Engineer: A tryptophan on a strand, with acidic residues nearby, marks this site on a YbjN domain-containing protein from a Bacteroidales bacterium. The binder is a nanobody, numbered sequentially rather than by an antibody scheme.

Target: MQNIQVYYDMFENVIRSFGVDPVSCRGEQEGQWNLQKGSAPVWVDIYTVEDGTYGYIQIMSPIYELPEGNKEQILTEALEINHKLFGCGITKFNNWLYIKGIRELEDLSDKEITAMVNRVGNYADQYDDHFKNKFSLQGGGRM

Starting nanobody: DVQLQASGGGSVQAGGSLRLSCVASQNLLGIFLMGWYRQVPGSQRERVALIVKKRIVYAGSVEGRFTISRDNAKNSIYLQMNNLKPEDSAVYYCRARGRNDYWGQGTQVTVSS

Modelled complex:
């Protein structure tokens, strides 16, 4: 695996090609970027584990807040959708569903980064609408 | 580290208006939930008006009277509060949630009869 800075630079070149200033997108920690694709926030992390032995790129976007009712039905549907997603899945964290894609840095290309960002953003937008339309809006009651 | 500064609170008579502002220390890229909560002493903090991804959601008690808006160029969100009622008196907190969950310090709104 190459030095992790090579992958940071590769990623920032990709977001420059989107017409976005990479400096404005950097998150609070090194290797973090925060993007916006339409209404979909897209979080990118590039990191290593085991003292730099393994490196990963992870791309996430929130899609739907779980309501107080129908959680079992919604989670079952999320698992069924996962069966047909490419290169990512729906995950649950802190009462929200997310689209999450992750892969190794080894042999990563700028075209693959572009594909991952677009895929996560597109799925997040699609499944936000899907869950809202099928299971009603979140945030009833005390709003 | 994002910091939120809420302002625009104050005292007003019933039927009056106030405009709350919340300014973020950085751009709001990656934020998917932002808006306003309020709290009366001794009670739980309640949602007032939120922008959640591409949707705006209001509490039933303020719908039609309050309007939330966002100005990305100024890293700000606003709450226009019209036809204020005594029951709207509270500390109003702004929130922005993305990778992390950020809260402002609050601004007091007091509506007299």
């Amino acid at each position: 695996m190459q030095n992790i800075q090579v992958y940071y630079d590769m990623f920032e070149n990709v977001i420059r090609s989107f017409g976005v200033d990479p400096v404005s997108c950097r998150g609070e920690q090194e290797g973090q970027w925060n993007l916006q694709k339409g209404s979909a926030p897209v979080w990118v992390d590039i990191y290593t584990v085991e003292d730099g032995t393994y490196g990963y790129i992870q791309i996430m976007s929130p899609i739907y807040e779980l309501p107080e009712g129908n959680k079992e039905q919604i989670l079952t549907e999320a698992l069924e959708i996962n069966h047909k997603l490419f290169g990512c899945g729906i995950t649950k964290f802190n009462n929200w569903l997310y689209i999450k894609g992750i892969r190794e840095l080894e042999d990563l290309s700028d075209k693959e980064i572009t594909a991952m960002v677009n895929r996560v953003g597109n799925y997040a937008d699609q499944y936000d609408d899907h869950f809202k339309n099928k299971f009603s809006l979140q945030g009833g009651g005390r709003m | 580290d994002v910091q939120l500064q809420a302002s625009g609170g104050g005292s007003v008579q019933a039927g009056g208006s106030l405009r709350l502002s919340c300014v973020a220390s950085q751009n709001l890229l990656g934020i998917f939930l932002m808006g306003w909560y309020r709290q009366v002493p001794g009670s739980q903090r309640e949602r007032v008006a939120l922008i959640v991804k591409k949707r705006i959601v209001y509490a039933g008690s303020v719908e039609g009277r309050f309007t939330i808006s966002r100005d990305n160029a100024k890293n700000s969100i606003y709450l226009q509060m019209n036809n204020l009622k005594p029951e709207d008196s509270a500390v109003y907190y702004c929130r922005a949630r993305g990778r992390n969950d950020y809260w402002g310090q609050g601004t007091q709104v007091t509506v007299s009869s």

How do they meet?

Analyst: The structures are predictions, and each change's effect is inferred from the modelled interface rather than measured. That tryptophan is target Trp43, which touches binder Phe32 in CDR1 and Arg99 in CDR3. In CDR2, Lys53, Lys54 and Arg55 face the target's Asp125, Asp128 and Asp129, while framework Arg47 pairs with target Glu65.

Engineer: What does p.Tyr58Trp do in CDR2?

Analyst: It performs about the same in silico, so the starting design remains the incumbent. Tyr58 only grazes target Met143, and tryptophan finds no lasting partner. Binder Val2 loses its backbone hydrogen bond to target Glu28, at no evident cost.

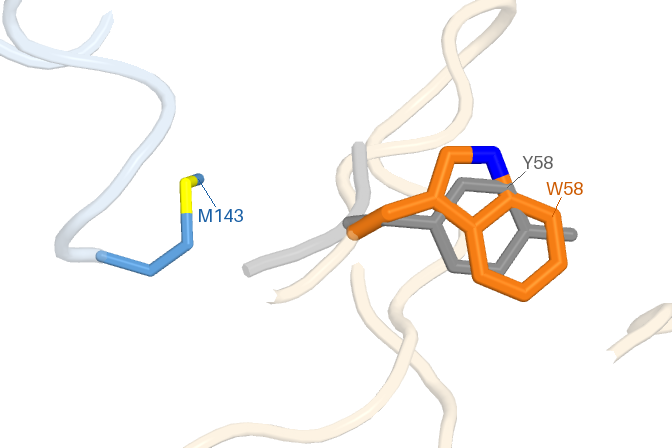
The p.Tyr58Trp change beside target Met143, with the old side chain gray, the new one orange and the target blue. Only one of the repeated predictions is pictured each time, with dashes for its possible hydrogen bonds; the text counts only contacts that most of the models share.

Engineer: And p.Lys54Tyr/p.Gly98Phe, in CDR2 and CDR3?

Analyst: That variant is a far poorer predicted binder. In the incumbent, Lys54 rests on target Ser39 and forms salt bridges with Asp125 and Asp129, while binder Gly98 brushes target Trp43. The variant has no reliable placement. Lost charge pairing or crowding by phenylalanine could each be responsible.

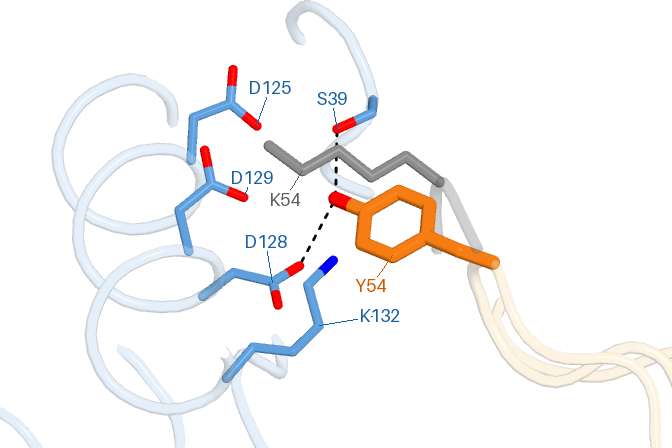
The p.Lys54Tyr change with target Ser39, Asp125, Asp128, Asp129 and Lys132.

Engineer: How about p.Leu28Gln/p.Ile31Ser in CDR1?

Analyst: It underperforms badly in silico and cannot be docked with confidence. Both original residues merely skim target Gln36, so direct contacts don't explain the drop. These hydrophobic side chains may help shape the loop.

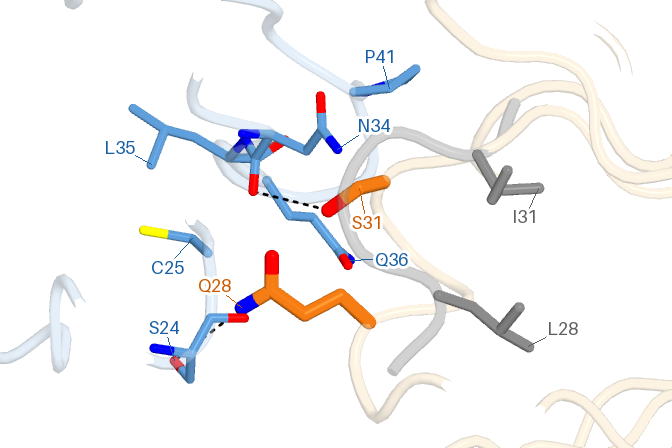
The p.Leu28Gln/p.Ile31Ser changes near target Ser24, Asn34, Gln36 and Pro41.

Engineer: What happens with p.Tyr58Phe?

Analyst: Predicted binding is essentially unchanged, and tyrosine stays. Without its hydroxyl, the ring still just reaches target Met143. This peripheral position seems indifferent to which of these aromatics it carries.

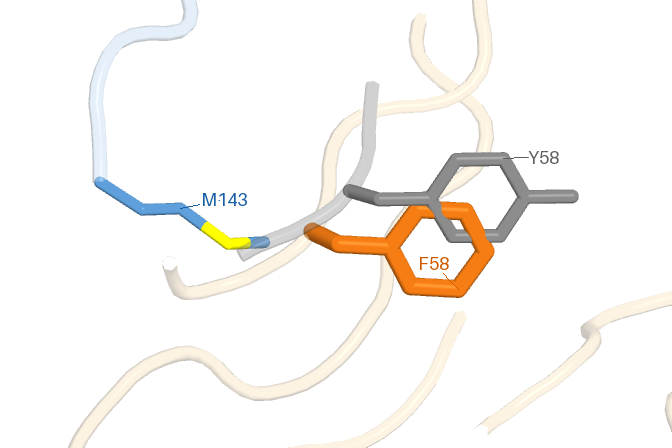
The p.Tyr58Phe change beside target Met143.

Engineer: Next door in CDR2, what of p.Ile56Leu/p.Val57Glu?

Analyst: This is a better predicted binder and becomes the incumbent. Position 56 has no persistent target contact with either side chain. Val57 lay against target Met143, whereas Glu57 lightly touches target Lys132. An acid might offset the repulsion between that lysine and binder Arg55, but the contact is faint and neither change is isolated.

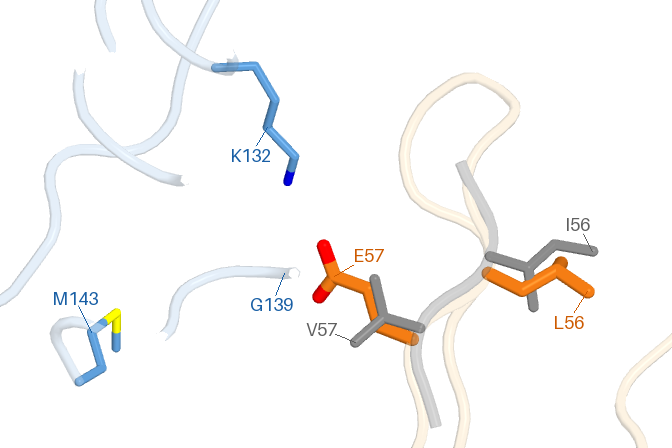
The p.Ile56Leu/p.Val57Glu changes with target Lys132, Gly139 and Met143.

Engineer: From there, how does p.Phe32Ser/p.Glu57Pro fare?

Analyst: It falls far below the incumbent in silico, with no trustworthy binding geometry. Phe32 normally nestles among target Pro41, Trp43, Pro62 and Trp96, a nonpolar patch that serine is probably too small and polar to cover. Proline also removes the acid near target Lys132 and may distort CDR2.

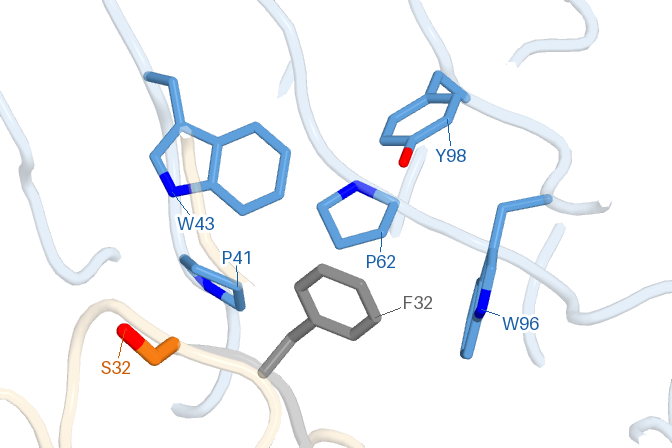
The p.Phe32Ser change with target Pro41, Trp43, Pro62 and Trp96.

Engineer: And p.Phe32Ile/p.Gly98Ala?

Analyst: The result is a poorer predicted binder. Ile32 keeps target Pro62 and Trp96 but misses Pro41 and Trp43, while Ala98 grazes target Trp43 as glycine did. Binder Ile31 gains a backbone hydrogen bond to target Gln36, and binder Asn27 loses its bond to target Ser24. A branched side chain may cover the patch less well than a ring, though alanine could contribute.

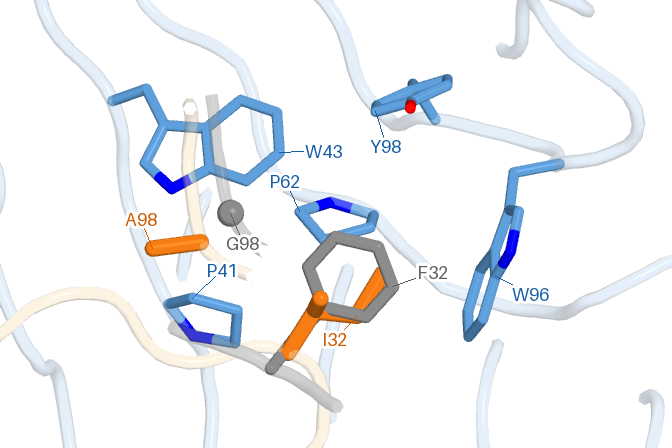
The p.Phe32Ile/p.Gly98Ala changes with target Pro41, Trp43, Pro62 and Trp96.

Engineer: What does p.Leu29Lys do in CDR1?

Analyst: It outperforms the incumbent in silico and is carried forward. Leu29 leaned on target Cys25 and Asn34, whereas Lys29 hydrogen-bonds to the backbone of target Ser24. The nanobody shifts, bringing its Leu33 onto target Trp96, its Lys53 onto target Ser39 and its Glu57 into a salt bridge with target Lys132. Hydrogen bonds from binder Asn27, Gly30 and Tyr102 disappear. The gain belongs to this change, but may come from the reseating as much as from lysine's own bond.

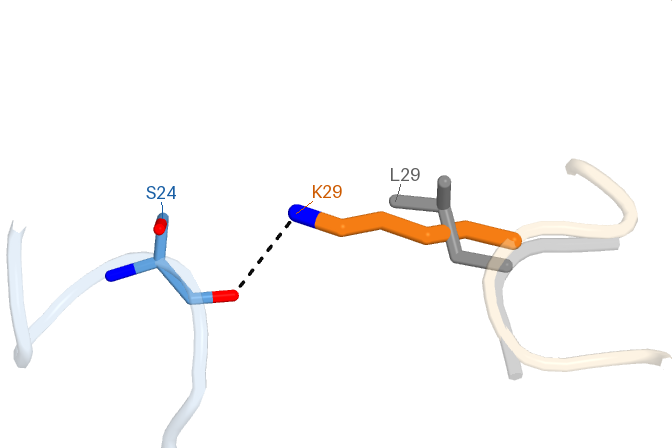
The p.Leu29Lys change near target Ser24, with the old binder laid onto the new pose.

Engineer: How about p.Leu50Met/p.Arg97Lys, in CDR2 and CDR3?

Analyst: The pair makes a better predicted binder, which takes over as incumbent. Met50 sits against target Met143, as leucine did. Lys97 keeps arginine's contact with target Trp96 but lacks its hydrogen bond to target Tyr98, and binder Glu57 loses its salt bridge. The contacts don't explain the gain, although flexible methionine might fit more comfortably.

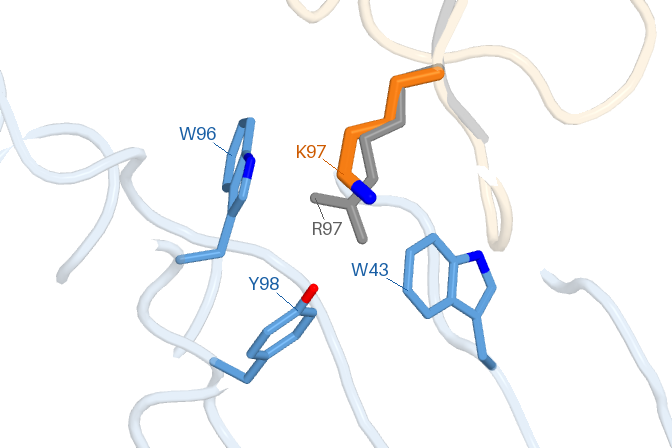
The p.Arg97Lys change with target Trp43, Trp96 and Tyr98.

Engineer: What about p.Gly98Pro/p.Arg99Lys in CDR3?

Analyst: In silico, it underperforms by a wide margin. Arg99 lies against target Gln32 and Trp43, hydrogen-bonds to Asn34 and the backbones of Trp33 and Val44, and forms a salt bridge with Asp45. Lys99 retains only the Trp43 contact, suggesting that charge alone cannot replace arginine's flat, branching set of hydrogen-bond donors. Pro98 still skims target Trp43, but could also bend the loop unfavorably.

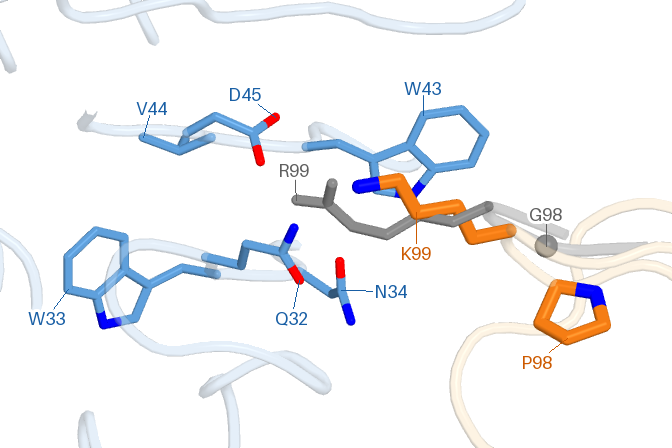
The p.Gly98Pro/p.Arg99Lys changes with target Gln32, Trp33, Asn34, Trp43, Val44 and Asp45.

Engineer: And p.Leu33Pro/p.Asn100Ser, in CDR1 and CDR3?

Analyst: That is a much poorer predicted binder. Pro33 leaves target Trp96, and Ser100 gives up a glancing contact with target Glu28. The nanobody moves, pulling its Phe32 off target Pro41, Trp43 and Pro62. New polar contacts from binder Tyr37, Lys53 and Lys97 don't compensate. Proline plausibly disturbs the backbone that positions the neighboring ring.

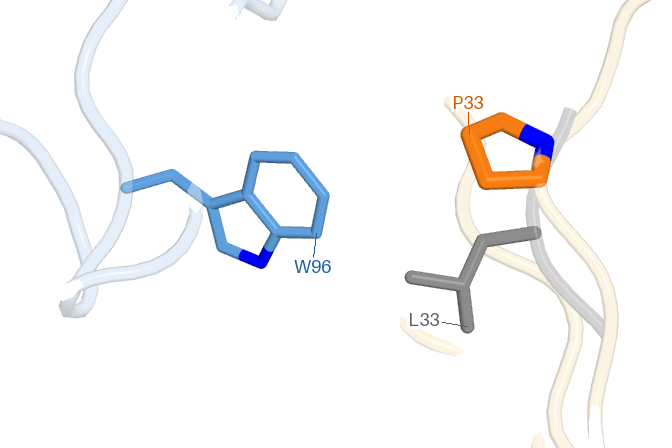
The p.Leu33Pro change beside target Trp96.

Engineer: How does p.Phe32Trp/p.Leu33Lys compare?

Analyst: It heavily underperforms the incumbent in silico. Trp32 reaches the same target residues as phenylalanine, and CDR1 gains contacts elsewhere. Lys33 trades target Trp96 for a salt bridge with target Glu65, while binder Arg47 and Arg95 lose their bridges to that acid. Lysine may simply displace its existing partners, though tryptophan's bulk cannot be ruled out.

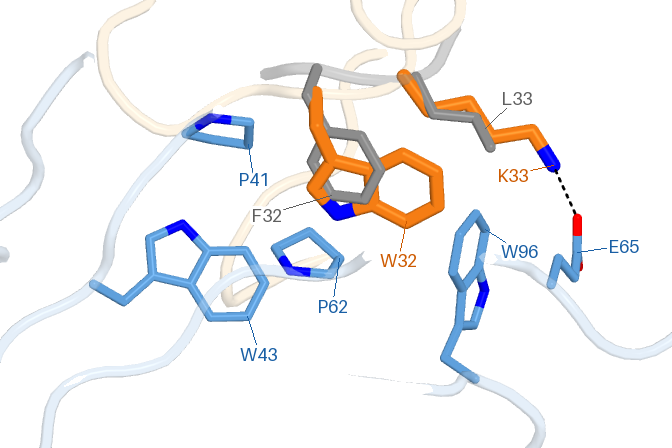
The p.Phe32Trp/p.Leu33Lys changes with target Pro41, Trp43, Pro62, Glu65 and Trp96.

Engineer: What comes of p.Phe32Leu/p.Glu57Asn?

Analyst: A far poorer predicted binder. Leu32 loses target Trp43 while keeping the rest of the patch, and Asn57 drops the contact Glu57 now makes with target Met143. Binder Leu33 and Lys97 leave target Trp96, and binder Arg95 loses target Glu65, although the CDR1 backbone gains hydrogen bonds. Leucine and isoleucine both miss Trp43, which hints that a ring matters, but neither appears as a lone change.

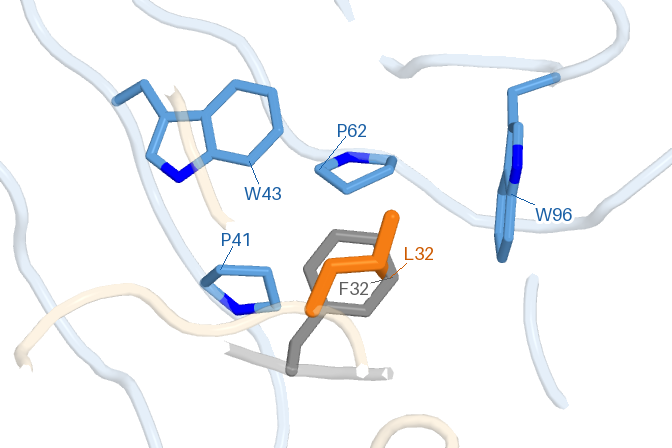
The p.Phe32Leu change with target Pro41, Trp43, Pro62 and Trp96.

Engineer: And p.Met50Leu/p.Tyr102Pro?

Analyst: This variant underperforms sharply in silico. The restored Leu50 no longer holds target Met143, and Pro102 loses tyrosine's faint touch on target Glu28. Since earlier incumbents tolerate Leu50, proline straining the base of CDR3 is a reasonable suspect, though the effects aren't separated.

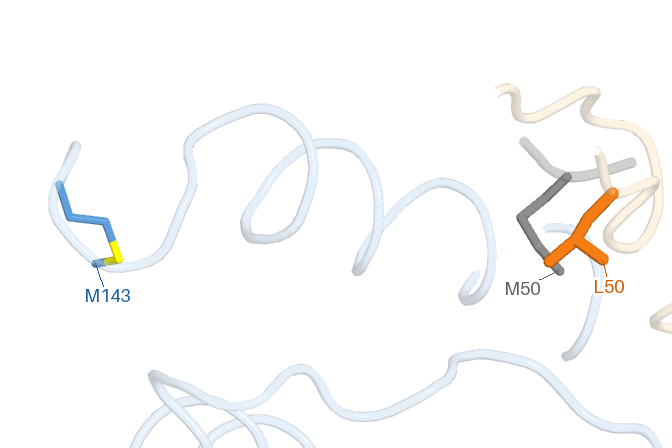
The p.Met50Leu change beside target Met143.

Engineer: What does p.Glu57Lys/p.Arg99His give?

Analyst: It gives a much poorer predicted binder. His99 still touches target Gln32 and Trp43 and hydrogen-bonds to Asp45, but lacks arginine's salt bridge and its bonds to the target's Asn34 and backbone. The nanobody shifts, and its Phe32 and Lys53 leave target Pro41. Lys57 keeps target Met143 but may add unwelcome positive charge near target Lys132, so either change could contribute.

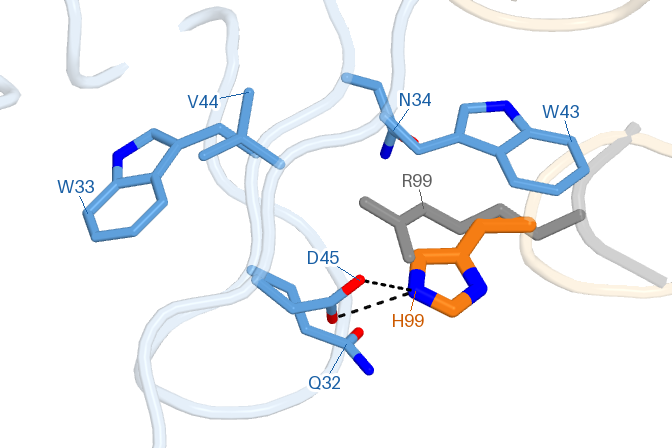
The p.Arg99His change with target Gln32, Trp33, Asn34, Trp43, Val44 and Asp45.

Engineer: Which design is best overall?

Analyst: The incumbent carrying p.Leu29Lys/p.Leu50Met/p.Ile56Leu/p.Val57Glu/p.Arg97Lys. It is a far better predicted binder than the start, with a confidently modelled interface.

Its sequence is: DVQLQASGGGSVQAGGSLRLSCVASQNLKGIFLMGWYRQVPGSQRERVAMIVKKRLEYAGSVEGRFTISRDNAKNSIYLQMNNLKPEDSAVYYCRAKGRNDYWGQGTQVTVSS

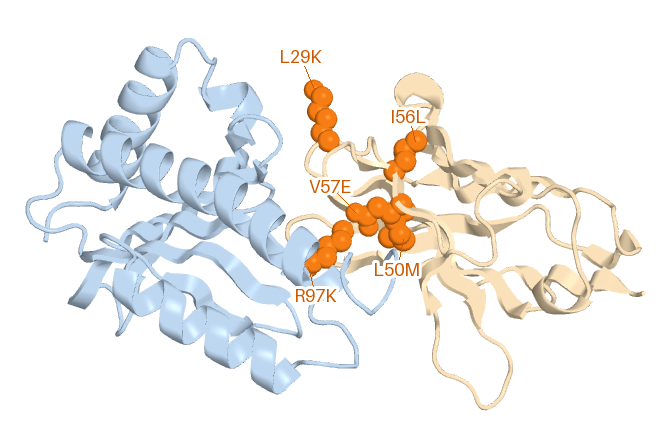
The whole final complex, with the target pale blue, the binder pale orange and side chains that differ from the start as orange spheres.

Engineer: So what does this target want from a binder?

Analyst: The predictions favor phenylalanine at binder position 32, spanning target Pro41, Trp43, Pro62 and Trp96, and arginine at 99, linking target Asp45, Asn34 and the nearby backbone. Around them, they favor binder Leu33 and Lys97 against target Trp96, Met50 and Glu57 by target Met143, and lysine over leucine at 29, the only gain traced to a single change. The target's acids pair with basic side chains: Glu65 with binder Arg47 and Arg95, and Asp128 with binder Lys53 and Arg55. Binder position 58 tolerates different aromatics.

The predictions disfavor variants that replace binder Phe32, Leu33, Lys54 or Arg99, make Leu28 and Ile31 polar, or put proline into these loops. Those warnings all come from paired changes, so the blame on any one residue remains an inference.